# Mutating a nanobody against a GatB/YqeY domain protein

The target is a GatB/YqeY domain-containing protein from Breoghania sp.

Target sequence: MRTRLNAALAEAVENQDKRRAATLRLMLAAINDRADSIRTQGRDGLSTEEILEILHKMVQQREISAAEYENSGQIDLAQQERDEASIILEFLPKQLDEADTEAACQAVVDELGCKGLRDMGRTMAVLRERYEGQMDFTRASCVVKSLLH

Starting nanobody, numbered sequentially along the chain: QVQLVESGGGSVQAGGSLRLSCAASGYTGGINVLGWFRQAPGKEREGVAALNDISDEAYYADSVKGRFTVSLDNAKNTVYLQMNSLKPEDTALYYCAASTMTLASIDNPGEWDYWGQGTQVTVSA

In silico complex, binder last:
């Protein structure tokens, strides 16, 4: 992510895209600040989950702010927040829809050779490890339960 | 429609070096992990190295740790495998692969959605 964002920032600066460059700098700052904090705690880098949580939170904050600006008639500020959220969304993994979720669950069940509900925990652990930030695990749990029933 | 095209394969003597390239073309915005697999004659395809583009973490098979380095040029959508201190047992057809999963493993080929056609690496004793 940081490597991706730095490359995109260099391009945005070269293209004189000030909004995009400013948003990318905020994303990098948030990730780098968290990475520095965990390094002082003896950890070596952020997990995929932690990076995706930072970026999803940044999107949510902007969506909330946009709604607040719109409700107060500040349409230009609302659009500004939406434009920033749209830039952040370019770097987030695509969410699996219901069909993709079912296919992923079936693939993990087949790969692990899972046969029954006793394998539920093992299947869900693999799904969480692979699809963190892309999958609704409440829904995936239901799908896996039906596949193993 | 993602396409992966490998290049940089060839013949080299033991102790030599090669750099493989894999150019990704088409739409690549859903790709999160890029990696390298290899298949020697009469053997199963095995994972060599992977780079997770979200965490920036690289993963290596034990047999190549310290000798091979995976890297990514995001501007060119190109993943590289720098292979140093090559051994005859590194002789294989090398495949580039890509995954839409956020955490794909080189131990699980089924987690990889896109595959290149492969480039041959031959290491002479």
């Amino acid at each position: 992510m940081r490597t991706r964002l730095n490359a995109a920032l260099a391009e945005a600066v070269e293209n004189q895209d000030k909004r995009r460059a400013a948003t990318l700098r905020l994303m990098l700052a948030a990730i780098n600040d968290r990475a520095d904090s965990i390094r002082t705690q003896g950890r070596d880098g952020l997990s995929t989950e932690e990076i995706l949580e930072i970026l999803h939170k940044m999107v949510q904050q902007r969506e909330i702010s946009a709604a607040e600006y719109e409700n107060s008639g500040q349409i230009d500020l609302a659009q500004q927040e939406r434009d920033e959220a749209s830039i952040i969304l370019e770097f987030l993994p695509k969410q699996l829809d219901e069909a993709d979720t079912e296919a992923a669950c079936q693939a993990v069940v087949d790969e692990l050779g899972c046969k029954g509900l006793r394998d539920m925990g093992r299947t869900m652990a693999v799904l969480r490890e692979r699809y963190e930030g892309q999958m609704d695990f409440t829904r995936a749990s239901c799908v896996v339960k039906s596949l193993l029933h | 429609q993602v396409q992966l095209v490998e290049s940089g394969g060839g013949s080299v003597q033991a102790g030599g070096s090669l750099r493989l390239s894999c150019a990704a073309s088409g739409y690549t915005g859903g790709i999160n992990v890029l990696g390298w697999f290899r298949q020697a004659p009469g053997k199963e395809r095995e994972g060599v190295a992977a780079l997770n583009d979200i965490s920036d973490e690289a993963y290596y098979a034990d047999s190549v740790k310290g000798r091979f380095t995976v890297s990514l040029d995001n501007a060119k959508n190109t993943v590289y495998l720098q292979m140093n201190s090559l051994k005859p047992e590194d002789t294989a057809l090398y495949y580039c692969a890509a995954s839409t999963m956020t955490l794909a493993s080189i131990d699980n080929p089924g987690e990889w959605d896109y595959w290149g056609q492969g480039t041959q690496v031959t290491v002479s004793a």

All structures and binding effects here are computed, and confirming them would take experiments.

## Design 1

The binder gets I to Q at position 54 and E to W at position 111. I54, in CDR2, packs against target T48, I51 and L52, while binder E111, in CDR3, salt-bridges target R130.

What happens to predicted binding is that it drops sharply, leaving no reliable pose. Putting a polar group on a greasy patch and losing the salt bridge are both plausible causes.

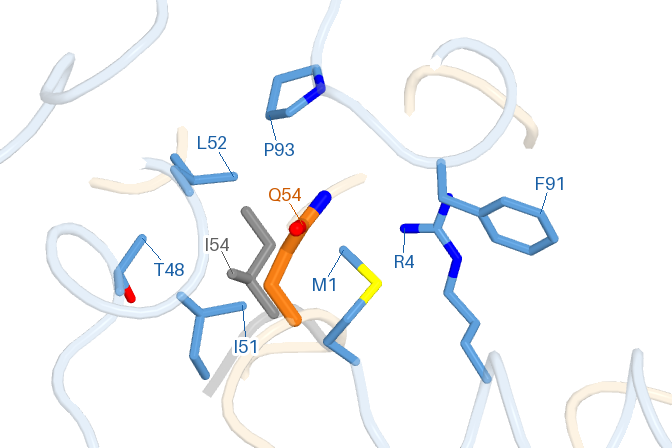
I54Q overlaid on the earlier pose near target T48, I51 and L52, with the old side chain gray, the new one orange and target residues blue. These views use one predicted model apiece and draw its polar contacts as dashes; the text counts only contacts that most of the models share.

## Design 2

The mutations are D to S at position 56 and T to Q at position 102. D56 hydrogen-bonds to the backbone of target M1, R2 and T3, and T102 sits against target P93 and Q134.

With these introduced, predicted affinity falls steeply and the binder has no dependable placement. Serine may grip the target's N-terminus poorly, or glutamine may crowd the threonine's site.

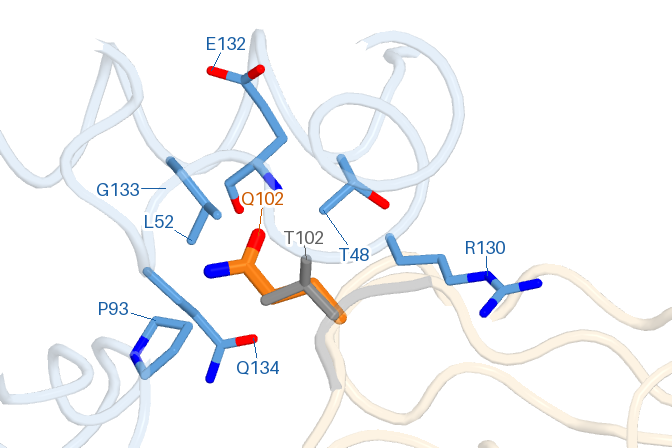
T102Q overlaid on the earlier pose near target P93, E132 and Q134.

## Design 3

This design has D to E at position 56 and L to K at position 103. D56 holds the target's N-terminus, and L103 rests on target T48 and E129.

Owing to this pair, the complex is predicted to strengthen, making this the incumbent. E56 keeps the aspartate's hydrogen bonds. K103 still lies against T48 and adds salt bridges to target E49 and E129. Matching that acidic patch is the likeliest gain, though neither mutation is tested alone.

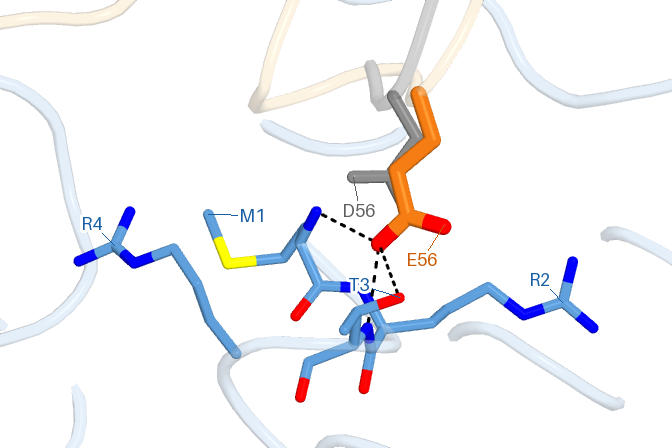
D56E beside target M1, R2, T3 and R4.

## Design 4

In CDR2 come N to Q at position 52 and S to D at position 55. N52 hydrogen-bonds to target T48, and S55 just grazes target L46, S47, T48 and I51.

Computed binding goes up, so both mutations carry forward. D55 takes over hydrogen bonding to T48 as Q52 lets go, and a carboxylate may suit this spot near the start of a helix. Binder I54 also reaches target P93, while T102 trades some packing for a backbone bond to target R130.

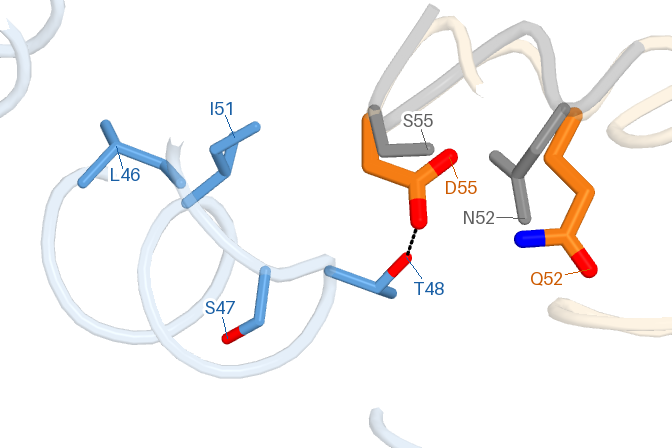
S55D and N52Q beside target L46, S47, T48 and I51.

## Design 5

Next are G to E at position 30 and I to S at position 54. G30, in CDR1, brushes target K94, while I54 covers target T48, I51, L52 and P93.

With both in place, modelled affinity falls far below the incumbent's, and no convincing pose emerges. Serine probably leaves the hydrophobic patch unfilled, though losing glycine's flexibility could also matter.

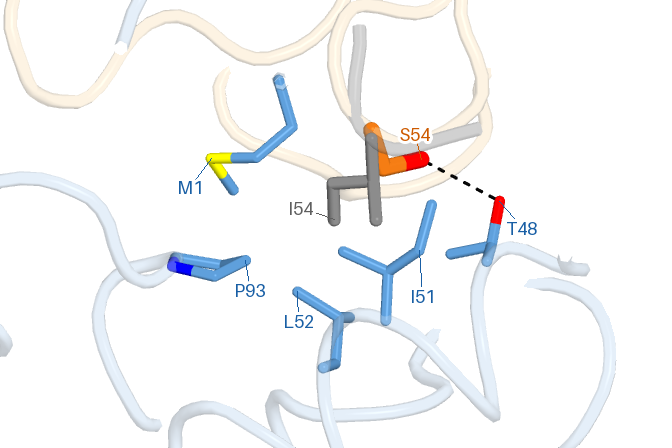
I54S beside target T48, I51, L52 and P93.

## Design 6

Here the binder has I to L at position 54 and D to Q at position 55. I54 fills the patch around target I51, and D55 hydrogen-bonds to target T48.

The two mutations weaken the modelled complex greatly, and its pose is uncertain. Leucine is just as greasy but branches differently, so shape may matter, as may the lost carboxylate.

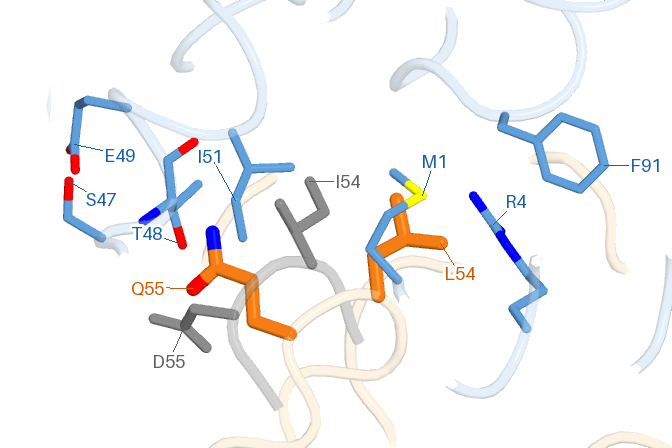
I54L and D55Q overlaid on the earlier pose near target S47, T48 and I51.

## Design 7

Y to R at position 27 accompanies I to L at position 54. Y27 only skims target K94, whereas I54 is well packed against target I51 and its neighbors.

Predicted binding goes down heavily, with no trustworthy pose. Leucine doing badly with a different partner points toward position 54, although arginine near K94 could also be unfavorable.

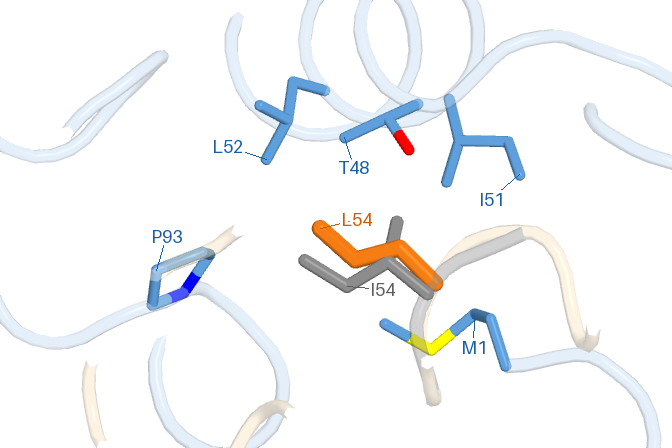
I54L beside target T48, I51, L52 and P93.

## Design 8

CDR3 gets T to R at position 102 and K to R at position 103. T102 hydrogen-bonds with target R130, E132 and Q134, and K103 pairs with target E49 and E129.

With the arginines introduced, expected affinity plunges and the pose becomes unreliable. Position 103 stays positive, so excess bulk at either site is a reasonable suspect.

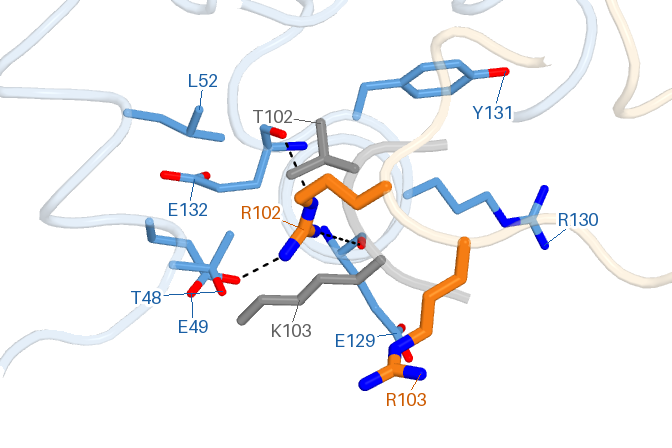
T102R and K103R beside target E49, E129, R130 and E132.

## Design 9

The mutations are Y to F at position 27 and D to T at position 55. Y27 lightly touches target K94, and D55 hydrogen-bonds to target T48.

Owing to these, the complex is predicted to weaken, so the incumbent stands. F27 makes no lasting contact, and T55 leans on target S47 and T48 without the hydrogen bond. Losing that bond may explain the decline, along with binder I54 slipping off target P93.

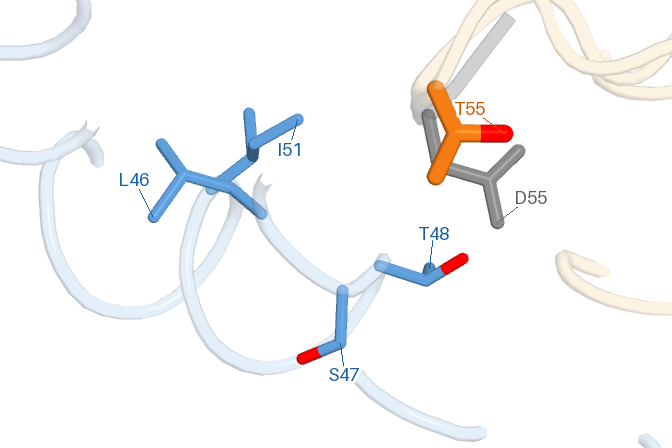
D55T beside target L46, S47, T48 and I51.

## Design 10

This one has D to K at position 53 and D to N at position 55. D53 salt-bridges target R4 and bonds backbone to backbone with target M1, while D55 engages target T48.

What happens to computed binding is a large drop, with no credible pose. Lysine probably repels R4, and neutral asparagine may be a poorer partner for T48.

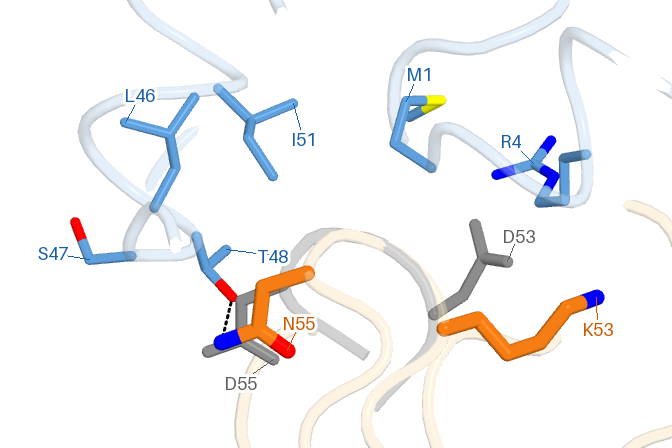
D53K and D55N beside target M1, R4 and T48.

## Design 11

In CDR3 come M to Q at position 101 and E to N at position 111. M101 lies against target R130 and Y131. Binder E111 salt-bridges R130 but also sits close to the target's own E111.

With these introduced, predicted affinity rises, and this becomes the incumbent. Q101 keeps the packing and adds a hydrogen bond to Y131. N111 hydrogen-bonds to R130 without facing a like charge. Either the added bond or the relieved repulsion could account for the gain.

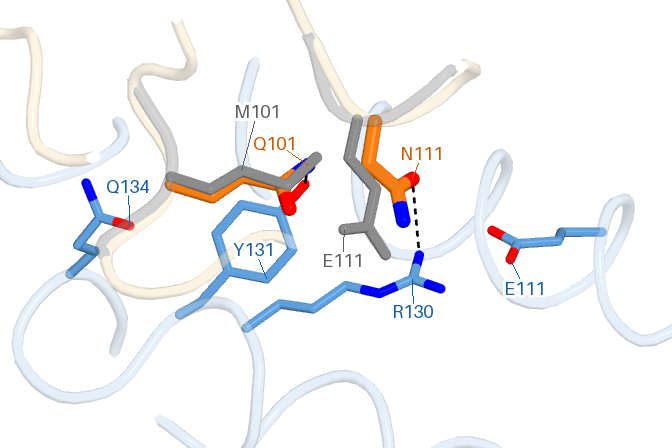
M101Q and E111N beside target E111, R130 and Y131.

## Design 12

G to E at position 29 joins I to W at position 54. G29 grazes target R4 and K94, and I54 nestles against target T48, I51, L52 and P93.

The pair leaves the modelled complex much weaker and without a settled pose. Tryptophan is probably too large for the patch, although the glutamate could also strain CDR1.

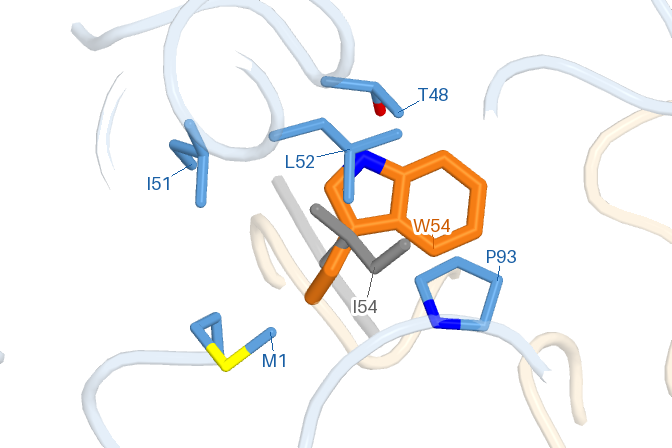
I54W overlaid on the earlier pose near target T48, I51, L52 and P93.

## Design 13

Next are N to K at position 32 and E to D at position 56. N32 has faint contact with target P93 and Q134, and E56 hydrogen-bonds to the target's N-terminus.

Expected binding goes far down, and no pose is dependable. Aspartate makes the same bonds in the starting design, so suspicion falls more on fitting a lysine at the edge of the interface.

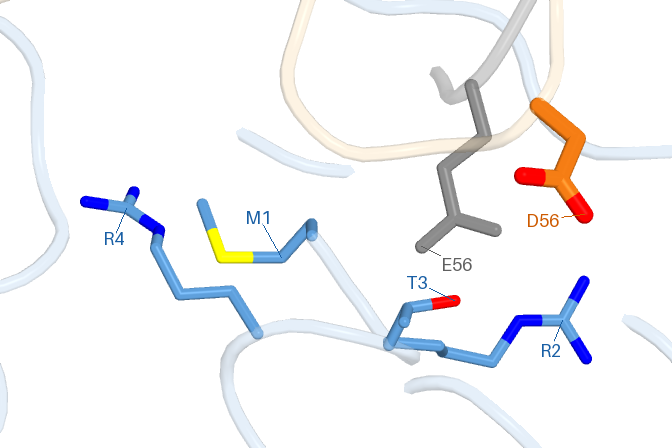
E56D overlaid on the earlier pose near target M1, R2 and T3.

## Design 14

The binder gets T to R at position 100 and Q to G at position 101. T100 bonds through its backbone to target Q134, and Q101 rests on target R130 and Y131.

With both introduced, computed affinity falls sharply. R100 gains a salt bridge to target D100, but G101 has almost no contact. The pose shifts, and binder D53 and I54 lose their backbone bonds to target M1. The new salt bridge apparently cannot repay those losses.

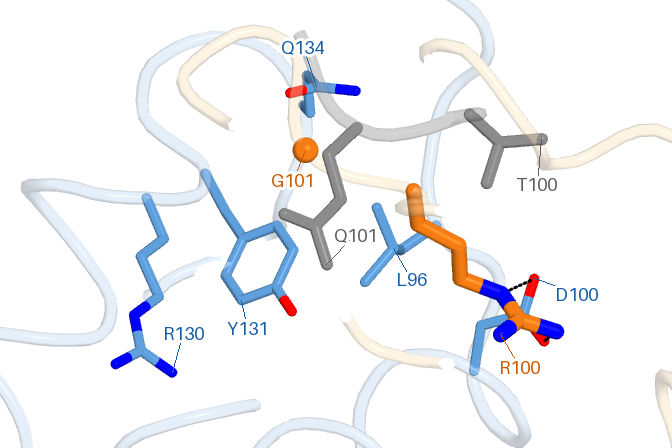
T100R and Q101G beside target L96, D100, R130 and Y131.

## Design 15

This design has K to Y at position 103 and N to F at position 108. K103 salt-bridges target E49 and E129, and N108 hydrogen-bonds to target E111.

Owing to these mutations, the predicted complex weakens severely and has no clear pose. Aromatic rings probably make poor replacements for polar groups facing glutamates.

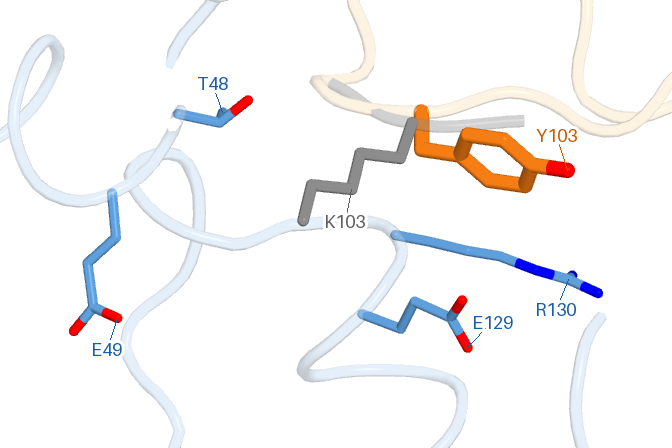
K103Y beside target T48, E49, E129 and R130.

## Design 16

The mutations are D to F at position 53 and T to W at position 102. D53 engages target M1 and R4, and T102 hydrogen-bonds with target R130, E132 and Q134.

Modelled binding goes down by a wide margin. F53 hardly reaches R4, while W102 spreads over target T48, E49, L52, P93 and Q134. The binder shifts, and its I54 loses target M1, T48 and I51, so the large ring may be displacing CDR2.

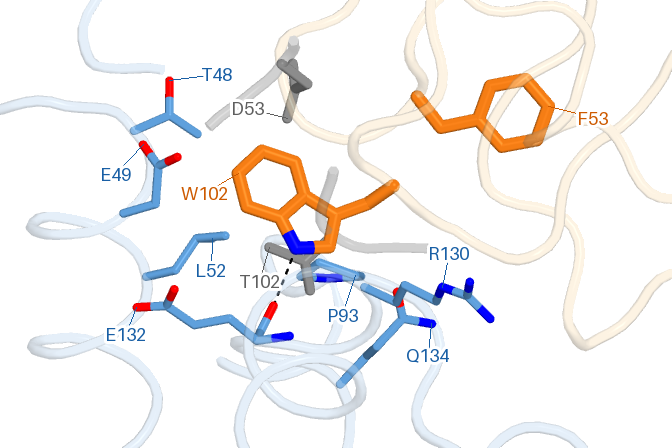
T102W and D53F beside target R4, T48, L52 and P93.

## What this target wants

The best is design 11, which combines the mutations of designs 3, 4 and 11. It is predicted to bind far better than the start, with a confidently modelled interface.

Final sequence: QVQLVESGGGSVQAGGSLRLSCAASGYTGGINVLGWFRQAPGKEREGVAALQDIDEEAYYADSVKGRFTVSLDNAKNTVYLQMNSLKPEDTALYYCAASTQTKASIDNPGNWDYWGQGTQVTVSA

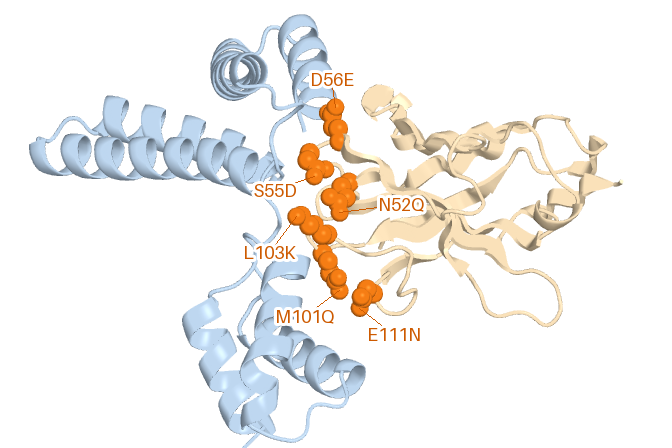
The final complex, with the target pale blue, the binder pale orange and side chains that differ from the start as orange spheres.

In CDR2, the predictions favor isoleucine at 54 on the target's T48, I51, L52 and P93 patch. Acidic residues surround it: binder D53 for target R4, D55 for T48, and E56 for the N-terminal backbone.

In CDR3, they favor a compact threonine at 102 beside target E132 and Q134, and lysine at 103 between target E49 and E129. Neutral amides suit binder positions 101, 108 and 111, facing target Y131, E111 and R130.

Mutations always come in pairs here, so individual preferences are inferences. Still, the predictions argue against replacing binder I54, even with leucine, enlarging T102, removing the CDR2 acids, or adding charges to CDR1. They also disfavor new contacts that pull CDR2 off the target's N-terminus.